# Changing a nanobody against a Legionella Death-on-curing family protein

Target, a Death-on-curing family protein from Legionella: MKELTYLNLQDIITLNEVILKHYPDEPTGLAKDKSLEATLNRITNHVHYNGVTGIFDIAALYAECLACQQCFNSANKRTALGSMIIFLLLNEMELNVQNDRASDMIVLLANGLVTTKELSLWLKFHCSYKPEEE

Starting nanobody binder, numbered sequentially along the chain: EVQLVESGGGLVQAGGSLRLSCAASGRTSSLLAMGWFRQAPGKERTFVARIRWRPGSTYYADSVKGRFTISRDNAKNTVYLQMNSLKPEDTAIYYCAANTIYSGRYQYPYWGQGTQVTVSS

Predicted complex (target, then binder):
């Protein structure tokens, strides 16, 4: 049985900081009335209690949860996209589309024009297995 | 942001052993992999071995499989390269390299200064 490697709280906080390093005029940090930890627990609960076990389903959950919960003061959609891509990377998957096309999917997801399941199927179609080699 | 310091190089007879160390400091929480590359005089730098922080997988160049072992000490953010059955063709400057989950799995933005390994006949 292959165990999946998940992003933790600090991975996502640091990703937001890395993104915003290039946009110094955008506000940093976690939003005051939101809980990133609670948002991540939703993902874990879907996996543990609701039978969500597919790599692409979980990647899509990272995107939905982070794009929609507005846990950061800025760059929520960019952090959602990056977290989804990093989850795929950690589990030996490579998304084979340009970043602007993937970003458009996150916008559609956040606006309710694409469901999480539709995003998962889109990921399955556009990702390839790429194990780390020399 | 990440600094790498190698140690353990030196002169050794063919058939001998040597252990290299590489300590990482700075912003190490996002490390994806650390590893070793080598450059013989007049040659291109080539991959030797790496170890991934999550989930701990190891990878080796064909030329060193069975002779070299990469390992890590997570508490010290340090990797080791145990080199056994050394051959003169292993003579090179050995460089420690690291990447992060944000830099991509094939791009190594962080490098040490290198340590010389010389294997005499």
């Amino acid at each position: 049985m292959k165990e999946l490697t998940y992003l933790n709280l600090q991975d996502i906080i640091t990703l937001n900081e890395v993104i915003l390093k290039h946009y110094p005029d955008e506000p940093t940090g976690l939003a005051k009335d939101k809980s990133l930890e609670a948002t991540l627990n939703r993902i874990t609960n879907h996996v543990h209690y609701n039978g969500v076990t597919g790599i692409f389903d979980i990647a899509a959950l990272y995107a939905e949860c982070l794009a929609c919960q507005q846990c950061f003061n800025s760059a929520n959609k960019r952090t959602a996209l990056g977290s989804m891509i990093i989850f795929l990377l950690l589990n030996e998957m490579e998304l084979n589309v340009q970043n602007d096309r993937a970003s458009d999917m996150i916008v559609l997801l956040a606006n309710g024009l694409v469901t999480t399941k539709e995003l998962s199927l889109w990921l399955k179609f556009h990702c390839s297995y790429k194990p780390e080699e020399e | 942001e990440v600094q790498l310091v190698e140690s353990g190089g030196g002169l050794v007879q063919a058939g001998g052993s040597l252990r290299l160390s590489c300590a990482a400091s700075g912003r190490t929480s996002s490390l994806l992999a650390m590893g070793w590359f080598r450059q013989a005089p007049g040659k291109e730098r080539t991959f030797v071995a790496r170890i991934r922080w999550r989930p701990g997988s190891t990878y080796y160049a064909d030329s060193v499989k069975g002779r070299f072992t990469i390992s890590r000490d997570n508490a010290k953010n340090t990797v080791y390269l145990q080199m056994n059955s050394l051959k003169p063709e292993d003579t090179a400057i050995y460089y420690c390299a690291a990447n992060t989950i944000y830099s991509g799995r094939y791009q190594y933005p962080y490098w040490g200064q290198g340590t010389q390994v010389t294997v005499s006949s």

Every structure and binding outcome here comes from computation, and none has been measured.

## Step 1

The binder changes arginine 50 to proline in CDR2 and tyrosine 106 to methionine in CDR3. The baseline, so far the starting design, has no reliable placement on the target, so neither residue has known contacts. Is it true that binding would be unaffected?

Prediction: No, binding would drop. The variant also lacks a reliable placement, leaving no contacts to explain the result.

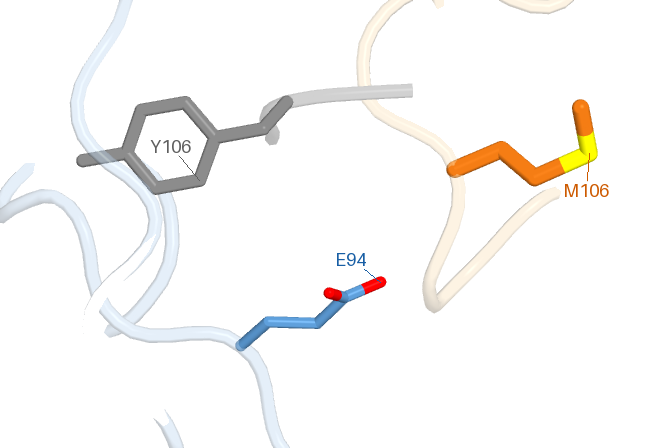
Tyrosine 106 to methionine near target Glu94, with the old binder overlaid on the new pose (old side chain gray, new orange, target residues blue). Dashes in these pictures mark polar contacts in a single prediction; the discussion ignores those that don't recur across predictions.

## Step 2

The binder changes only tyrosine 106 to serine, at a position with no established partners. True or false: this variant binds less tightly than the baseline.

Prediction: True, it binds less tightly. Serine keeps a hydroxyl and gives up the ring, but the pose is too uncertain to show why that matters.

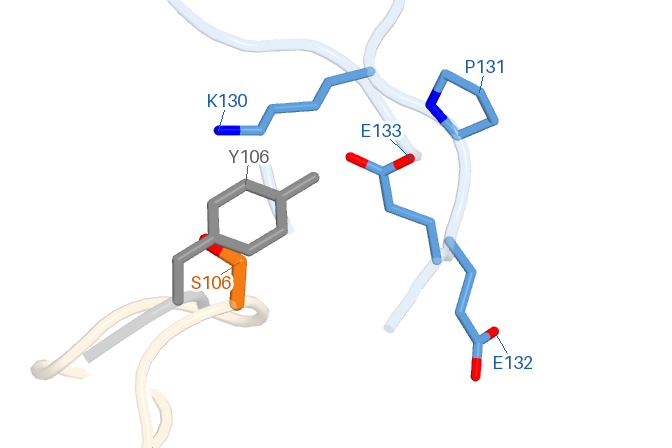
Tyrosine 106 to serine, with target Lys130, Pro131, Glu132 and Glu133.

## Step 3

The binder changes arginine 50 to lysine and, in CDR3, isoleucine 101 to valine. Neither has known contacts. How does it compare with the baseline?

Prediction: It binds worse. Both changes are conservative, and with the pose unresolved, neither can be singled out.

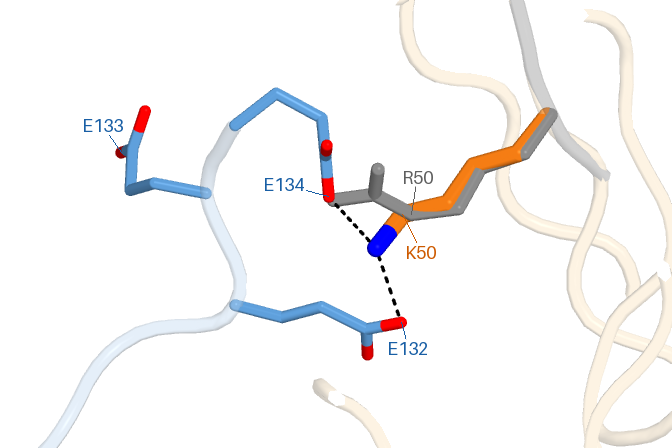
Arginine 50 to lysine near target Glu132, Glu133 and Glu134, with the old binder overlaid on the new pose.

## Step 4

In CDR2, the binder changes arginine 52 to asparagine and arginine 54 to lysine, both without assigned contacts. Would binding stay the same?

Prediction: No, it would drop. The loop loses a positive charge, but no dependable pose links that to the result.

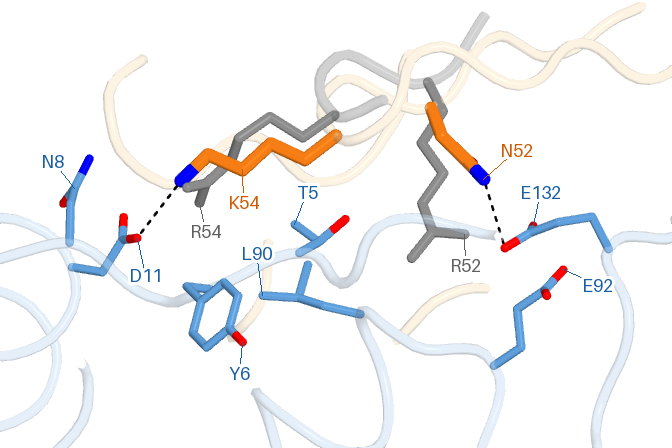
Arginine 52 to asparagine and arginine 54 to lysine, with target Thr5, Asp11, Leu90 and Glu92.

## Step 5

The binder changes proline 55 to serine in CDR2 and tyrosine 102 to phenylalanine in CDR3. Their original partners are unknown. True or false: the variant binds less tightly than the baseline.

Prediction: True. Its position on the target stays uncertain, and this step alone cannot separate the two changes.

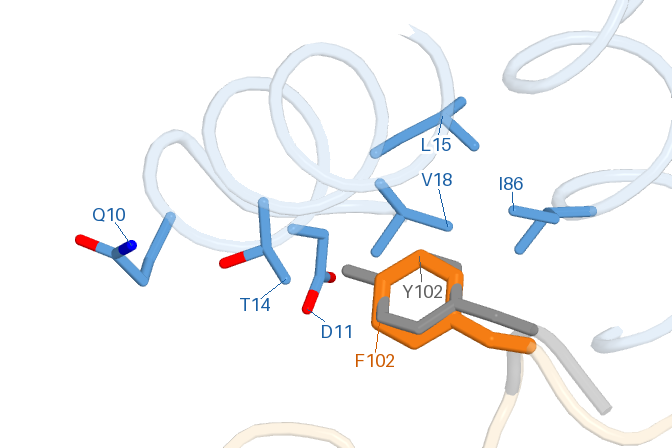
Tyrosine 102 to phenylalanine, with target Asp11, Thr14, Leu15 and Ile86.

## Step 6

The binder changes arginine 52 to phenylalanine, replacing a charged residue of unknown contacts with an aromatic one. How does its binding compare?

Prediction: It binds worse than the baseline. No trustworthy interface emerges to explain why.

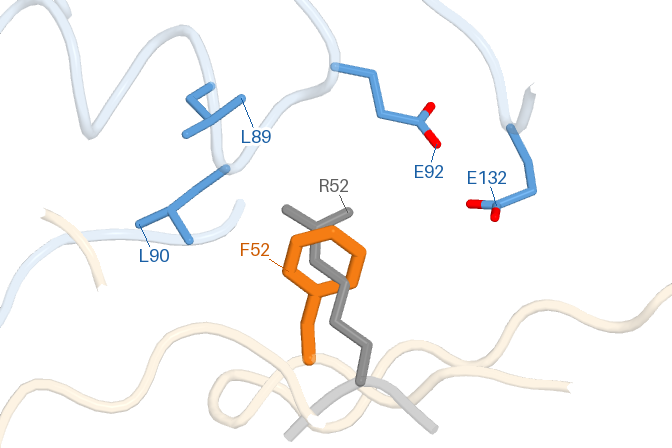
Arginine 52 to phenylalanine, with target Leu89, Leu90 and Glu92.

## Step 7

The binder changes arginine 54 to tyrosine and tyrosine 106 to arginine, neither with defined contacts. Is it true that this exchange would leave binding unaffected?

Prediction: No, binding would drop. Net charge is preserved, but the pose remains unsettled and the cause unclear.

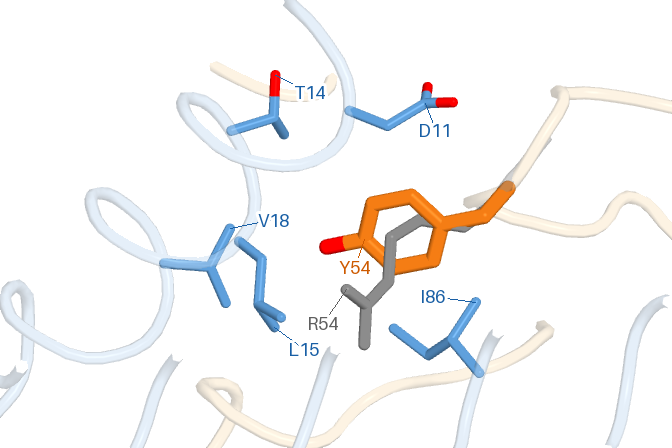
Arginine 54 to tyrosine near target Asp11, Thr14 and Leu15, with the old binder overlaid on the new pose.

## Step 8

The binder changes proline 55 to serine alone. The proline has no established contacts. True or false: this variant binds less tightly than the baseline.

Prediction: False; it binds far more tightly and becomes the baseline. The binder now has a credible pose, although its Ser55 only grazes target Thr5. Such a light contact hardly explains the gain; more plausibly, removing proline's backbone constraint lets CDR2 fit the target. The same change appears in step 5, which suggests that Phe102 cancels its benefit there.

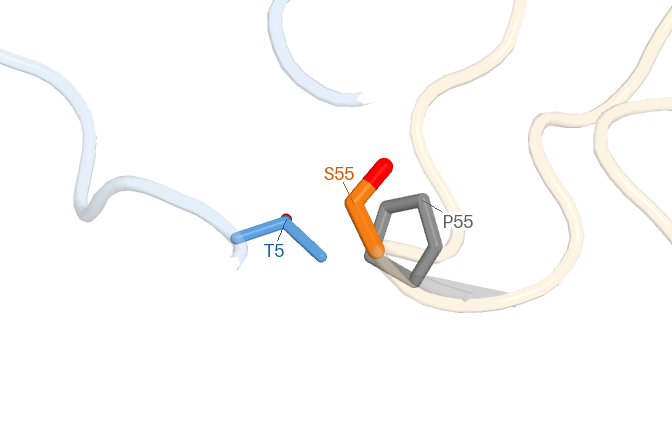
Proline 55 to serine, with target Thr5.

## Step 9

The binder changes arginine 54 to asparagine. In the new baseline, this arginine rests against target Thr5 and forms a salt bridge with target Asp11. How does the variant compare?

Prediction: It binds far worse, and the pose becomes unreliable. Asparagine is short and neutral, so losing the salt bridge is a likely cause. The lysine and tyrosine variants also fare worse, though each carries a second change.

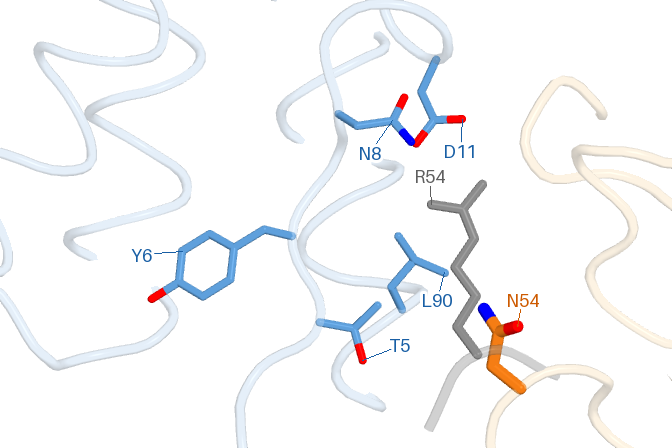
Arginine 54 to asparagine, with target Thr5, Asp11 and Leu90.

## Step 10

The binder changes arginine 52 to phenylalanine, now with Ser55 present. The arginine hydrogen-bonds to the target backbone at Leu89 and Lys130, lies against Glu92 and forms a salt bridge with Glu133. Would binding be unaffected?

Prediction: Yes, essentially unaffected, so the baseline stays. Phe52 keeps only the contact with target Glu92. Binder Arg54 gains packing with target Leu90, and binder Tyr59 leaves target Glu132 to touch and hydrogen-bond with Glu92. Binder Arg50 loses its contacts with target Pro131 and Glu133. The gains appear to offset the losses.

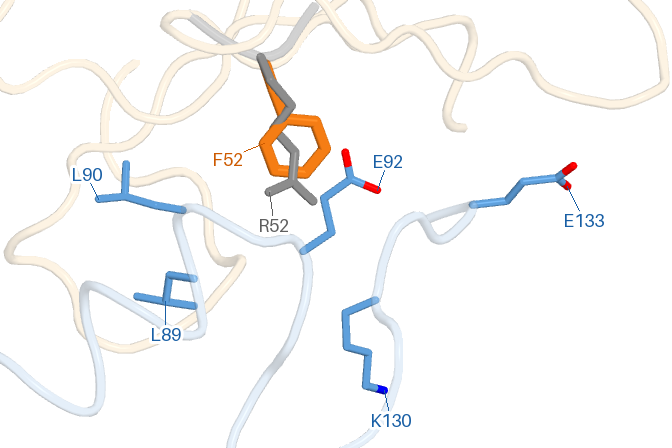
Arginine 52 to phenylalanine, with target Leu89, Glu92, Lys130 and Glu133.

## Step 11

In CDR2, the binder changes tyrosine 59 to lysine. The tyrosine sits against target Pro131 and Glu132. True or false: the variant binds less tightly than the baseline.

Prediction: True, far less tightly, with no dependable pose. Lysine might seem to suit the nearby glutamates, but a flexible charged chain probably cannot replace tyrosine's broad ring.

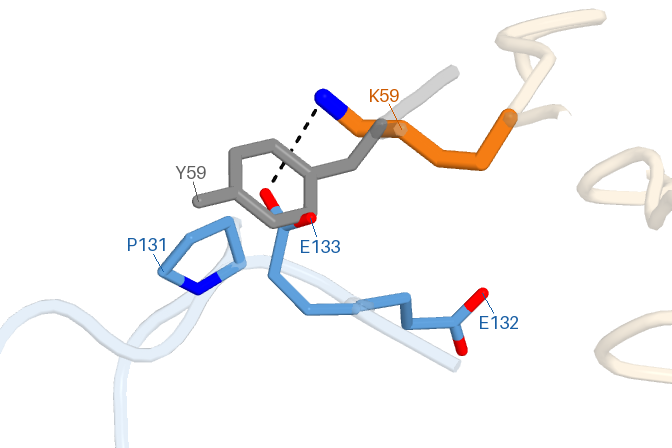
Tyrosine 59 to lysine, with target Pro131, Glu132 and Glu133.

## Step 12

The binder changes arginine 52 to serine. The arginine still touches target Leu89, Glu92, Lys130 and Glu133. How does binding compare with the baseline?

Prediction: It is far worse, and the binder loses its defined placement. Since phenylalanine is tolerated in this same background, the position seems to need bulk more than charge.

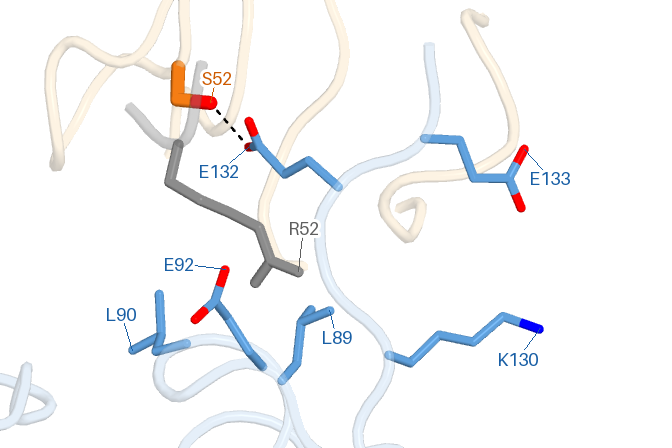
Arginine 52 to serine, with target Leu89, Glu92, Lys130 and Glu133.

## Step 13

The binder changes arginine 52 to phenylalanine and tyrosine 106 to serine. Arg52 has the contacts just described. Tyr106 hydrogen-bonds to the target backbone at Leu89, Glu92 and Met93, and presses against Leu89, Glu92, Glu94, Lys130 and Glu133. Is it true that binding would be unaffected?

Prediction: No, binding would rise, and both changes join Ser55 in the baseline. Phe52 nestles against target Glu92 and Tyr129, while Ser106 hydrogen-bonds to target Glu94 through both backbone and side chain. Binder Tyr59 again moves from target Glu132 to Glu92, and binder Arg50 loses contact with target Glu133.

Phe52 without Ser106 makes little difference in step 10, so the serine seems to tip the balance, perhaps by relieving crowding around Glu92. Each change fares worse alone in the starting design, so the benefit depends on context.

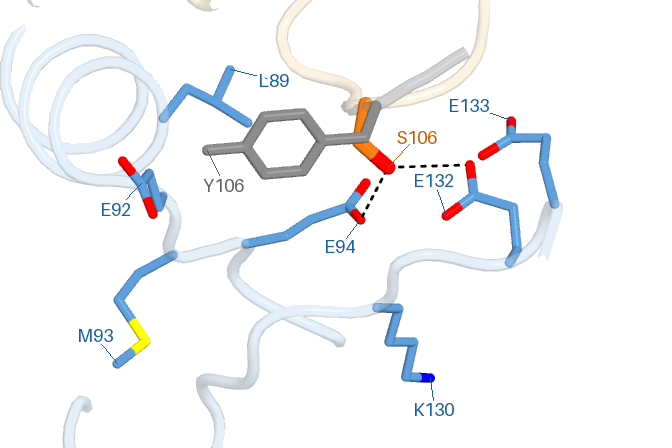
Tyrosine 106 to serine, with target Leu89, Glu92, Met93 and Glu94.

## Step 14

The binder changes tyrosine 59 to leucine and tyrosine 102 to leucine. Tyr59 hydrogen-bonds to target Lys2 and Glu92 and leans on the latter. Tyr102 hydrogen-bonds to the backbone of target Asp11 and lies across Thr14, Leu15 and Ile86. True or false: the variant binds less tightly than the baseline.

Prediction: True, far less tightly, and no reliable pose remains. Leucine offers neither ring nor hydroxyl, which could hurt at either position or both.

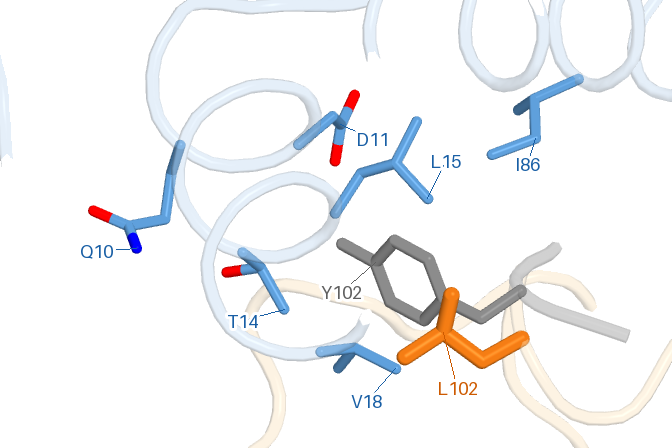
Tyrosine 102 to leucine, with target Asp11, Thr14, Leu15 and Ile86.

## Step 15

In CDR3, the binder changes arginine 105 to serine. The arginine only brushes target Leu89 and Glu94. How does the variant compare?

Prediction: It binds comparably, and the baseline stays. Serine makes the same faint contacts, and binder Ser57 gains a hydrogen bond to target Lys2. The arginine's charge apparently contributes little.

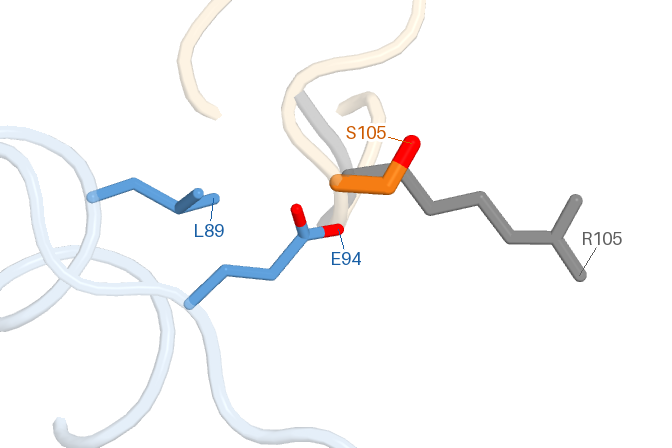
Arginine 105 to serine, with target Leu89 and Glu94.

## Step 16

The binder changes tyrosine 59 to phenylalanine and, in CDR3, glycine 104 to glutamate. Tyr59 hydrogen-bonds to target Lys2 and Glu92, while Gly104 lightly touches target Ile85 and Leu89. Would binding be unaffected?

Prediction: No, it would drop sharply, leaving the pose uncertain. Phenylalanine lacks the hydrogen-bonding hydroxyl, and glutamate brings bulk and charge beside a hydrophobic patch. Either could be responsible.

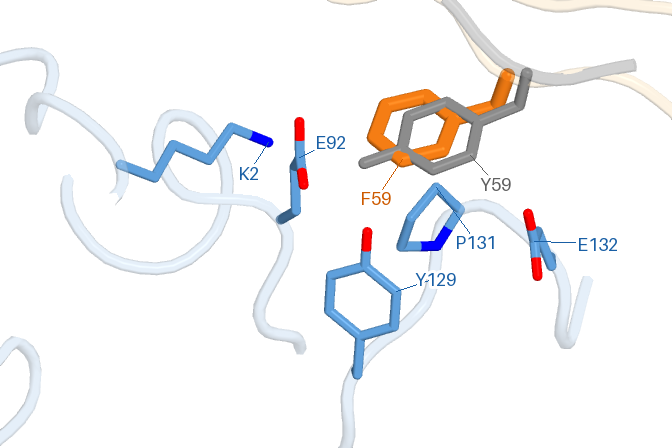
Tyrosine 59 to phenylalanine, with target Lys2, Glu92 and Tyr129.

## Step 17

In CDR1, the binder changes arginine 27 to serine. The arginine skims target Thr14 and Val18. True or false: the variant binds less tightly than the baseline.

Prediction: False; binding is roughly equal, and the change is not kept. Ser27 makes no lasting target contact, suggesting that this position is peripheral.

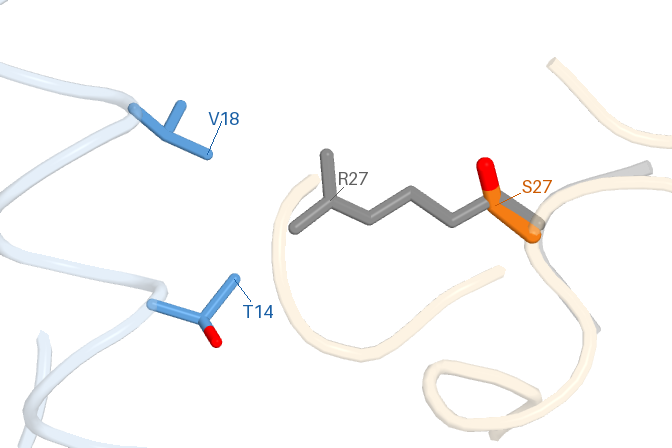
Arginine 27 to serine, with target Thr14 and Val18.

## Step 18

The binder changes phenylalanine 52 to tryptophan. The phenylalanine rests against target Glu92 and Tyr129. How does the variant compare with the baseline?

Prediction: It binds worse. Trp52 hydrogen-bonds to the backbone of target Leu89 and touches Leu90 and Glu92, but no longer Tyr129. Binder Arg50 gains a hydrogen bond to the backbone of target Lys130, while binder Tyr59 loses its hold on target Glu92. The larger ring may displace Tyr59 at a cost the new bonds do not repay.

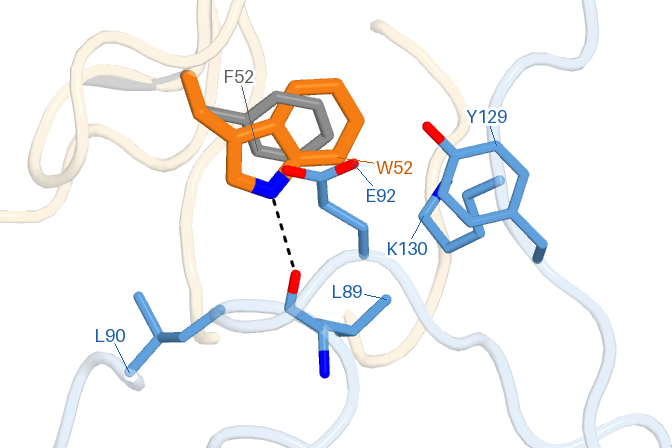
Phenylalanine 52 to tryptophan, with target Leu89, Leu90, Glu92 and Tyr129.

## What this target wants from a binder

The best design comes from step 13 and carries arginine 52 to phenylalanine, proline 55 to serine and tyrosine 106 to serine. It is predicted to bind far better than the start, with moderate confidence in its interface.

Final sequence: EVQLVESGGGLVQAGGSLRLSCAASGRTSSLLAMGWFRQAPGKERTFVARIFWRSGSTYYADSVKGRFTISRDNAKNTVYLQMNSLKPEDTAIYYCAANTIYSGRSQYPYWGQGTQVTVSS

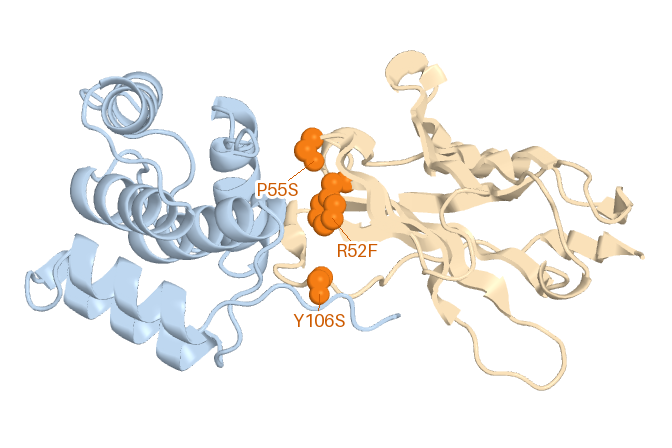
The whole final complex, with the target pale blue, the binder pale orange and side chains that differ from the start as orange spheres.

The predictions favor a binder that covers the target's hydrophobic helical surface and makes polar contacts around it. Binder Leu32, Ile101 and Tyr102 together cover target Leu15, Ile86, Leu89 and Leu90, while Tyr102 also hydrogen-bonds to the backbone of target Asp11. Binder Arg54 supplies a long, positive side chain for that same aspartate.

Along the target's loops, the predictions favor binder Tyr59 for hydrogen bonds to Lys2 and Glu92, and binder Phe52 for packing against Glu92 and Tyr129. Alongside Phe52, they favor a small, polar serine at 106 to engage target Glu94. Binder Arg50 contacts target Tyr129 and Pro131, and framework Phe47 meets target Glu133. Serine at binder position 55 seems to enable this arrangement, while positions 27 and 105 tolerate serine without gain.

The predictions argue against proline at binder position 55, serine or tryptophan at 52, asparagine at 54 and lysine at 59. Replacing Tyr102 or putting glutamate at 104 also looks risky, though those changes appear only in combinations.